# Side-chain choices for a minibinder against a TetR family regulator

An arginine stands out on one helix of the target, a TetR family transcriptional regulator from Corynebacterium, offering both a charged tip and a long stem for packing.

Target sequence: MRADVQRKRQLIVDAATRAFRTVPDASITLEGIAKDAGVGIATLYRHFPTWRDLHVACAVDLLDSLEAGFTQSLPTFDQDPERHWKELIWRMVEQGTGMLVAALAEQRSGEISPLLLSKLERAIEKFELLLRKASDHGLVDPDLTAREIAAELIVVTRPQNRTINELFPDVRNRLVEHLLEAWKRPRTARL

Starting binder: MTREEDEAEMRRLYDEAVALGGKASLYVFFLMLAFESGAADDPEARRELIEQAAAYVEKKRRR

Predicted complex (target, then binder):
Amino acid sequence: MRADVQRKRQLIVDAATRAFRTVPDASITLEGIAKDAGVGIATLYRHFPTWRDLHVACAVDLLDSLEAGFTQSLPTFDQDPERHWKELIWRMVEQGTGMLVAALAEQRSGEISPLLLSKLERAIEKFELLLRKASDHGLVDPDLTAREIAAELIVVTRPQNRTINELFPDVRNRLVEHLLEAWKRPRTARL
Amino acid sequence: MTREEDEAEMRRLYDEAVALGGKASLYVFFLMLAFESGAADDPEARRELIEQAAAYVEKKRRR
């Protein structure tokens, strides 16, 4: 793929990712994404003929970013474990795990994305390694599973009512901070 | 063949993945979320997701 084409593709993916995280679904338009990306709508359609294509591309980009971050953290994790763990969690929060679920939910008969599933498996493998290291350093109760952490992050990052977001813009971040501390405590103490 | 039967099979695969532990359970968890989000309300797509989960669980059981 030529460098200019890849750059335009990435600009579209970045703009779509911002829209999916910050704009109510009913307000998201391909025209708005194209404008934010600085490309024409025809160029966007050439890269992403469908919403599914765009969702899958955003999810793949998310998983690539997470895996790269995981890989960069592994060699030096033990030297500064709380910083690496917090950076990992905040990256997951900021990039939004809901986009991954939405992309998986748009799989259709004969169109299941093997690339998306392969990248999901690799990202999960690295996350599990870092979770074990975080547990070894007392950052996470060893009985707390990766799927429980994922479920809590999905809940806390769900798009909220516009009024809540406007009146309490920091509430999600405070909840994530509370989760990070709660994860250190034994499961029964967290009830 | 029904949605209820597909849901039960995916839940069975999830429970098996939990028993295997580690990354097997998280992977199937994500497939289950996608399966039950409503966007995969296509019987053939549901079965393809079940097939992916089943193949993954079998791969991990061999280890």

All structures and binding effects described here were computed, and none was measured.

That arginine, Arg147, initially met binder residues Tyr14, Val18, Ser25, Leu26 and Phe29. The binder's second helix also lay against the target's Leu100, Val101, Leu104, Leu120 and Ile124, while its third reached the loop around Ile112. Each variant was built on the template, meaning the best design so far.

## 1. S37E

Consider S37E, which was predicted to help binding. On binder helix 2, Ser37 had only grazed target Ala105, whereas the longer glutamate packed against Val101. Its extra reach may explain the gain, and the mutation entered the template.

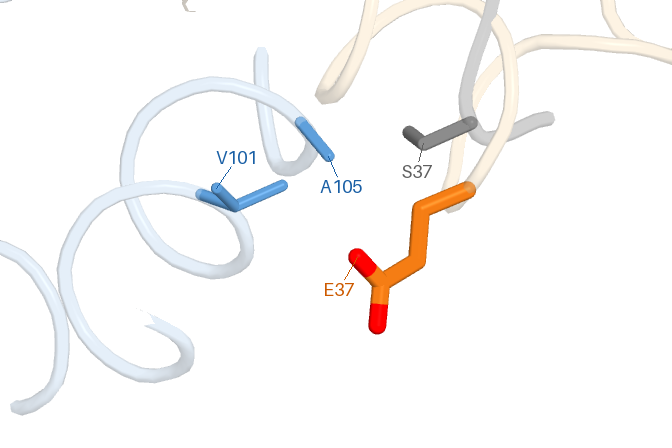
S37E near Val101 and Ala105, with the old side chain gray, the new one orange and target residues blue. In every panel, a dashed line is a polar contact in that particular model; some don't hold up in repeat predictions, and the text doesn't count them.

## 2. V18R+L33E

With V18R+L33E in place, the binder was predicted to fall far below the template. Val18 had rested on target Arg147 and Leu33 on Val101, but the variant could not be placed reliably. Charge repulsion at the first site or a buried carboxylate at the second could be responsible.

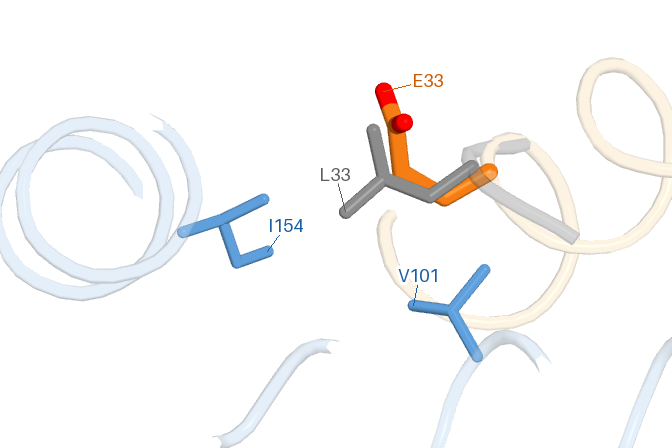
L33E with target Val101 and Ile154.

## 3. V18E

V18E probably loosened binding, according to the prediction. On helix 1, the glutamate traded valine's packing against target Arg147 for a salt bridge, and binder Ser25 stopped packing there too. Pairing the charge apparently did not repay the lost nonpolar contact.

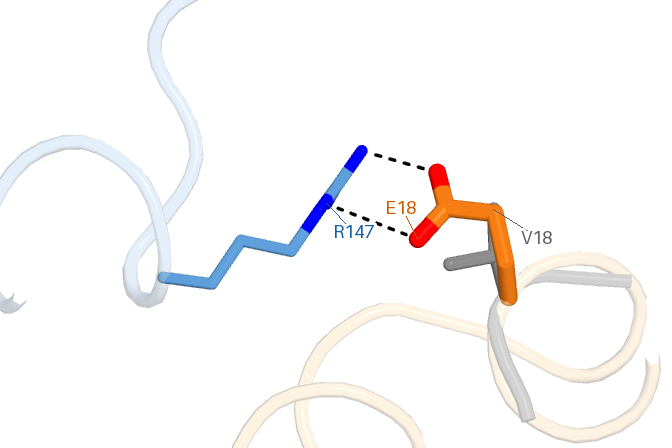
V18E beside target Arg147.

## 4. Y14K

Next came Y14K, which hurt predicted binding. Tyr14 on helix 1 had both hydrogen-bonded to target Arg147 and lain against it. No dependable pose emerged with lysine, which plausibly suffered from lacking the ring and bringing a like charge near the arginine.

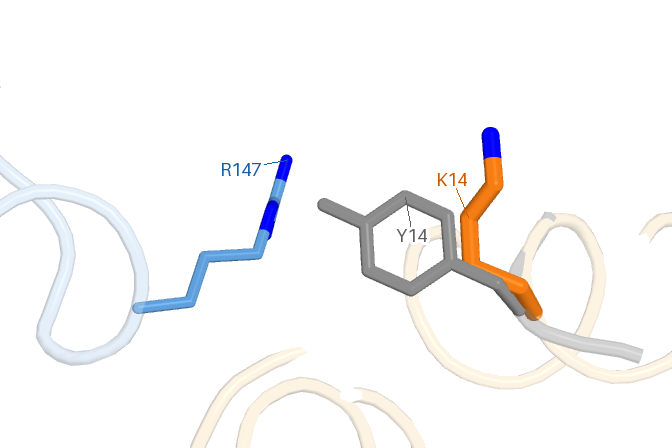
Y14K beside target Arg147.

## 5. Y27I+E48K

Carrying Y27I+E48K, the binder appeared roughly to match the template in computed binding. Ile27 kept tyrosine's contacts with target Leu117, Leu120 and Ile124 and added Glu121, while Lys48 kept Gly110 but lost Ile112. The mutations may have been neutral or offset each other, and neither was retained.

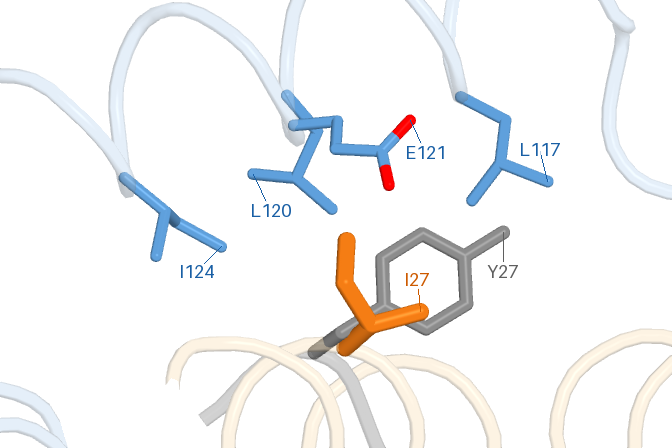
Y27I among target Leu117, Leu120, Glu121 and Ile124.

## 6. A34Y

A34Y was expected to leave the binder holding far less tightly. Ala34 on helix 2 had sat against target Leu104 and Ala105, and the variant had no trustworthy pose. A space suited to a methyl group probably could not take a ring.

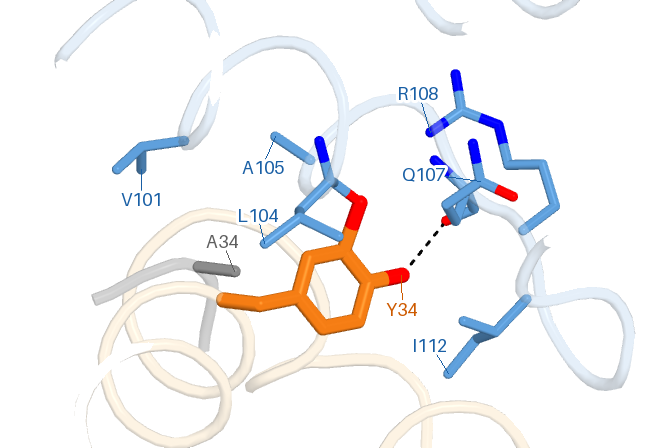
A34Y with nearby target residues, including Leu104 and Ala105.

## 7. E48I

Now take E48I, which improved modelled binding. Glu48 on helix 3 had touched target Gly110 and Ile112, and isoleucine extended this to Gln107 and Glu111. A branched, nonpolar side chain seemed to fit the loop better. Binder Lys23 also gained a salt bridge to target Glu125, and E48I was carried forward.

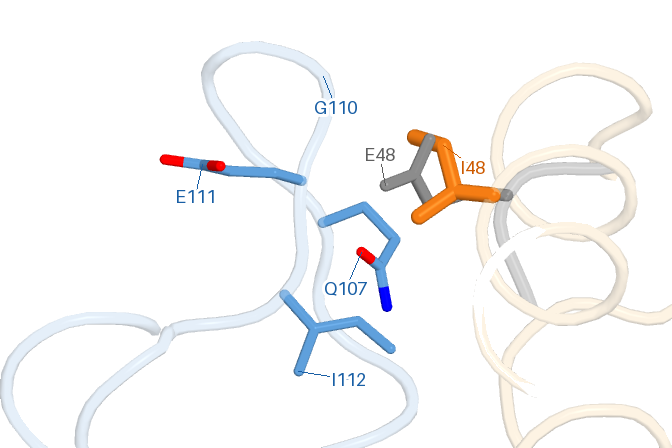
E48I with target Gln107, Gly110, Glu111 and Ile112.

## 8. I48R

With I48R, the binder was predicted to underperform the template. Arginine touched target Gly110 and hydrogen-bonded to its backbone, but gave up Gln107, Glu111 and Ile112. Broad packing on this loop seemed worth more than the hydrogen bond.

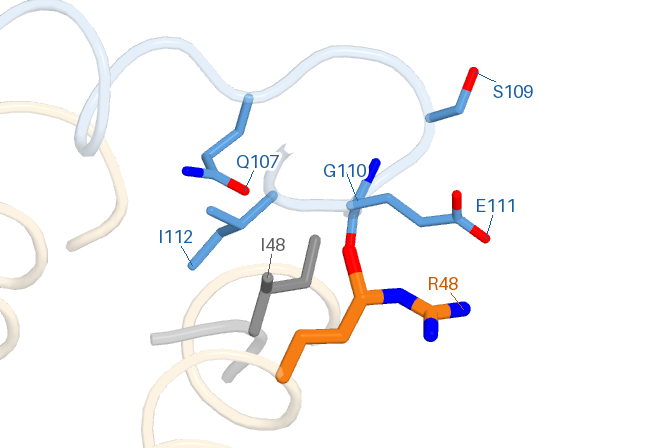
I48R with target Gln107, Ser109, Gly110, Glu111 and Ile112.

## 9. S25V+E37I

S25V+E37I left predicted binding much weaker. In the template, Ser25 hydrogen-bonded to target Arg147, while Glu37 touched Val101 and by now formed a salt bridge with Arg158. Neither replacement could make those polar bonds, but with two mutations and no reliable pose, the loss could not be assigned to either.

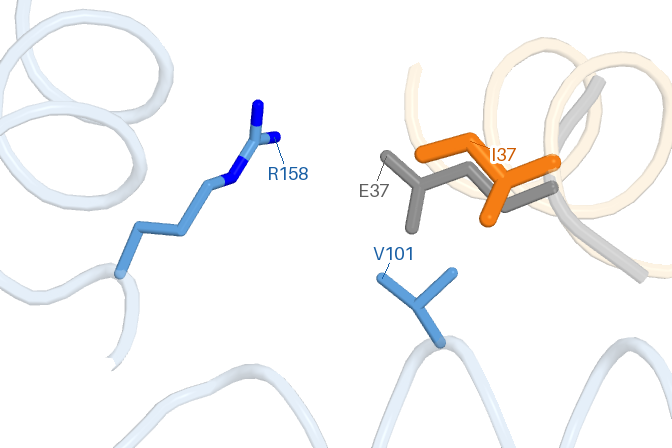
E37I near target Val101 and Arg158, with the variant laid onto the earlier design's pose.

## 10. L26M+K60E

Consider L26M+K60E, which strengthened computed binding. Met26 on helix 2 kept leucine's contacts with target Ile124, Ala146 and Arg147 and also reached Ala150. On helix 3, Glu60 replaced a salt bridge to target Glu121 with a nearby like charge, while binder Tyr56 gained a hydrogen bond to Glu121. Methionine's reach is an appealing explanation, but neither mutation was tested alone. Both joined the template.

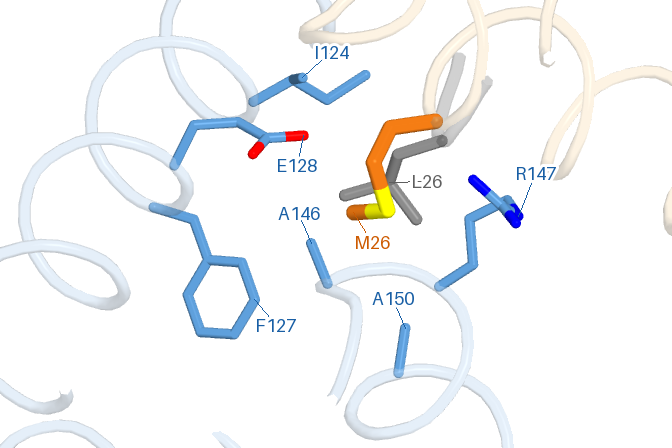
L26M among target Ile124, Phe127, Glu128, Ala146, Arg147 and Ala150.

## 11. Y27V

With Y27V in place, modelled binding fell short of the template's. Tyr27 on helix 2 had packed against target Glu121 and Ile124, whereas valine only brushed these and Leu117. It was probably too short to fill the space.

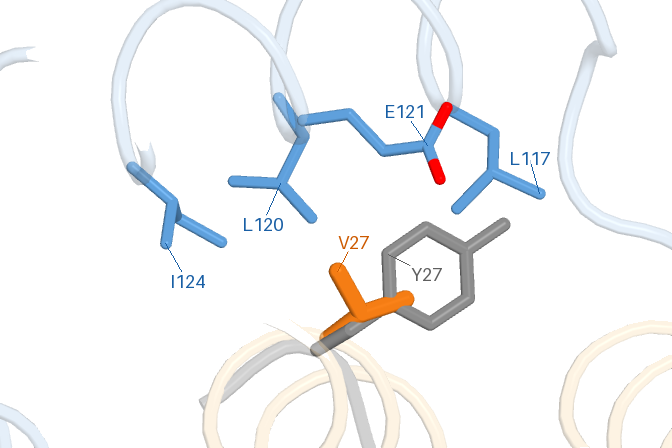
Y27V with target Leu117, Leu120, Glu121 and Ile124.

## 12. Y27W

Y27W was predicted to loosen binding greatly. Tryptophan touched target Glu121 and Ile124 as tyrosine had, so its own contacts did not explain the drop. Its bulk may have disturbed its neighbours, since binder Met26 lost target Ala150 and binder Phe30 lost Leu120.

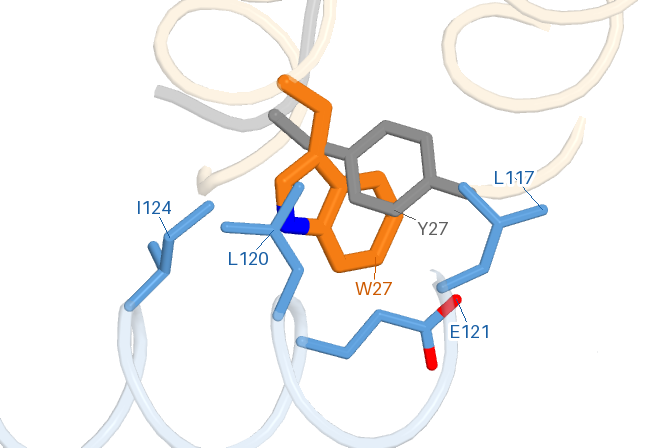
Y27W with target Leu117, Leu120, Glu121 and Ile124.

## 13. Y27R

Then came Y27R, which hurt predicted binding. Arginine stayed against target Glu121 without forming a salt bridge, and it lost Ile124. A flexible, charged side chain seemed a poor substitute for the ring on this partly hydrophobic surface.

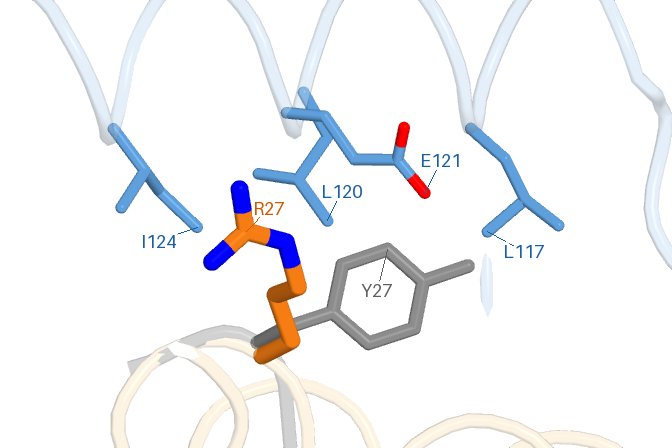
Y27R with target Leu117, Leu120, Glu121 and Ile124.

## 14. M26G+E60I

Bearing M26G+E60I, the binder trailed the template by a wide margin in computed binding. Gly26 scarcely reached target Ile124 and lost Ala146, Arg147 and Ala150. Ile60 removed the like charge near Glu121 but made no lasting contact. Emptying methionine's pocket was the likelier cause, though it was not isolated.

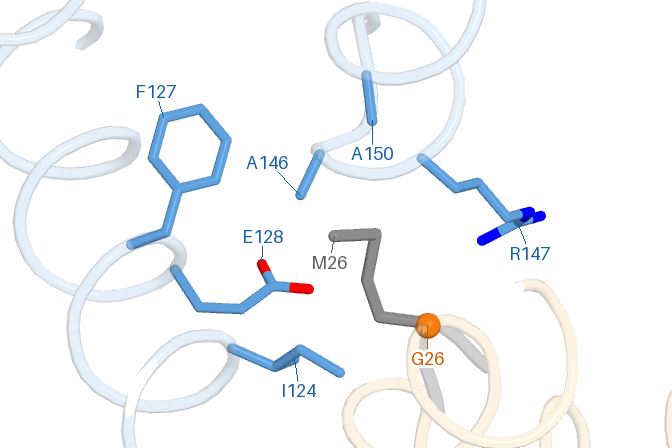
M26G among target Ile124, Phe127, Glu128, Ala146, Arg147 and Ala150.

## 15. L31I+A34L

L31I+A34L left the expected binding far weaker. Leu31 had skimmed target Leu104, Ile112 and Leu117, while Ile31 made no consistent contact. Leu34, though larger than alanine, lost Ala105 and only grazed Leu104. Crowding at position 34 would agree with A34Y, although L31I may have contributed.

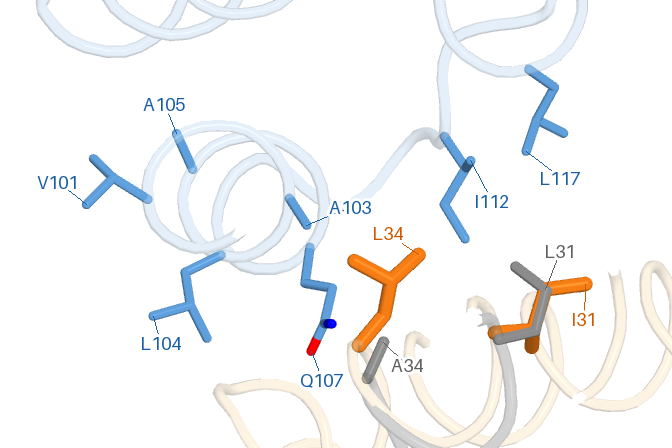
A34L and L31I with target residues including Leu104, Ala105, Ile112 and Leu117.

## 16. A45T

Now take A45T, which reduced modelled binding. Ala45 on helix 3 had lightly touched target Gln107, and threonine added only a glancing contact with Ala105. That explained little, but binder Val18 lost target Arg147 and binder Met26 lost Ala150, suggesting a shifted fit.

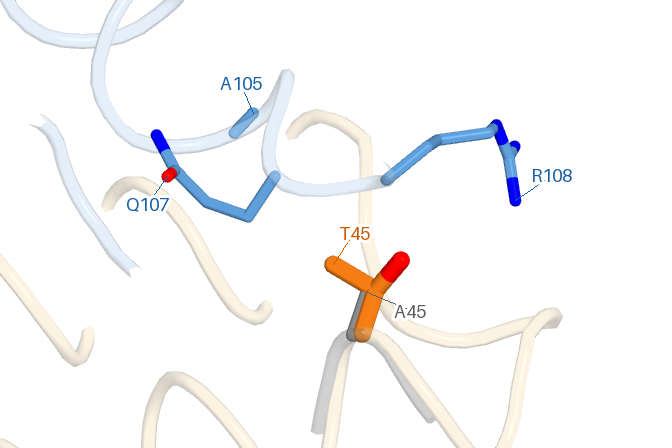
A45T near target Ala105, Gln107 and Arg108.

## 17. L49M

With L49M, the binder was predicted to underperform the template. Methionine on helix 3 kept leucine's contact with target Ile112 and added Gln107. However, binder Val18, Lys23 and Met26 lost interactions with target Arg147, Glu121 and Ala150, respectively, which may have outweighed the local gain.

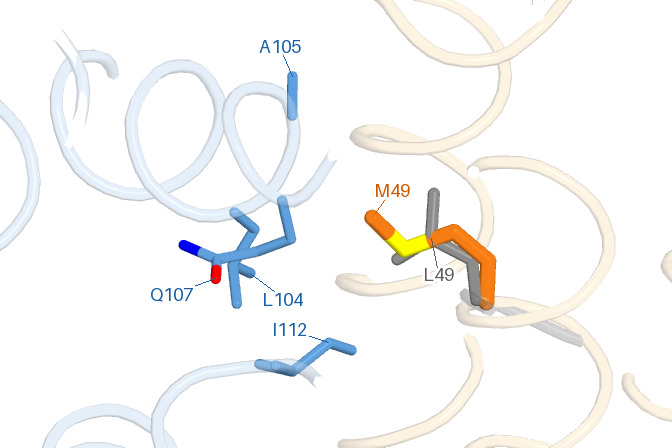
L49M near target Leu104, Ala105, Gln107 and Ile112.

## The resulting design

The best design was variant 10, carrying L26M+S37E+E48I+K60E relative to the start. Its predicted binding was far better than the starting binder's, and its interface was modelled with confidence.

Final binder: MTREEDEAEMRRLYDEAVALGGKASMYVFFLMLAFEEGAADDPEARRILIEQAAAYVEKERRR

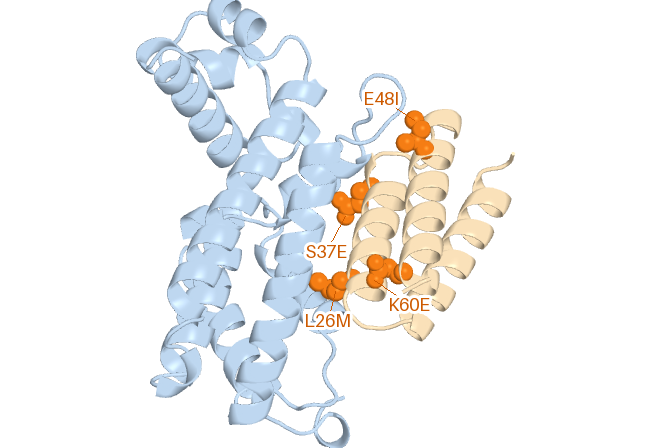
The final complex, with the target pale blue, the binder pale orange and side chains that differ from the start as orange spheres.

## What this target wants from a binder

Around target Arg147, the predictions favored uncharged packing and hydrogen bonding, supplied by binder Tyr14, Val18, Ser25, Met26 and Phe29. Charges introduced at positions 14 and 18 fared worse, even when a salt bridge formed.

Along helix 2, they favored closely matched sizes: a long nonpolar side chain at 26, tyrosine at 27 (isoleucine was tolerated in a paired variant) and a small alanine at 34. Binder Phe30 and Leu33 covered hydrophobic surface, while Glu37 reached target Val101 and Arg158. On helix 3, binder Ile48 and Leu49 suited the target loop, with alanine preferred to threonine at 45.

The predictions argued against bulk at 34, valine, tryptophan or arginine at 27, and arginine at 48. Paired variants also cautioned, less directly, against glycine at 26, a charge at 33 and removing the polar groups at 25 and 37.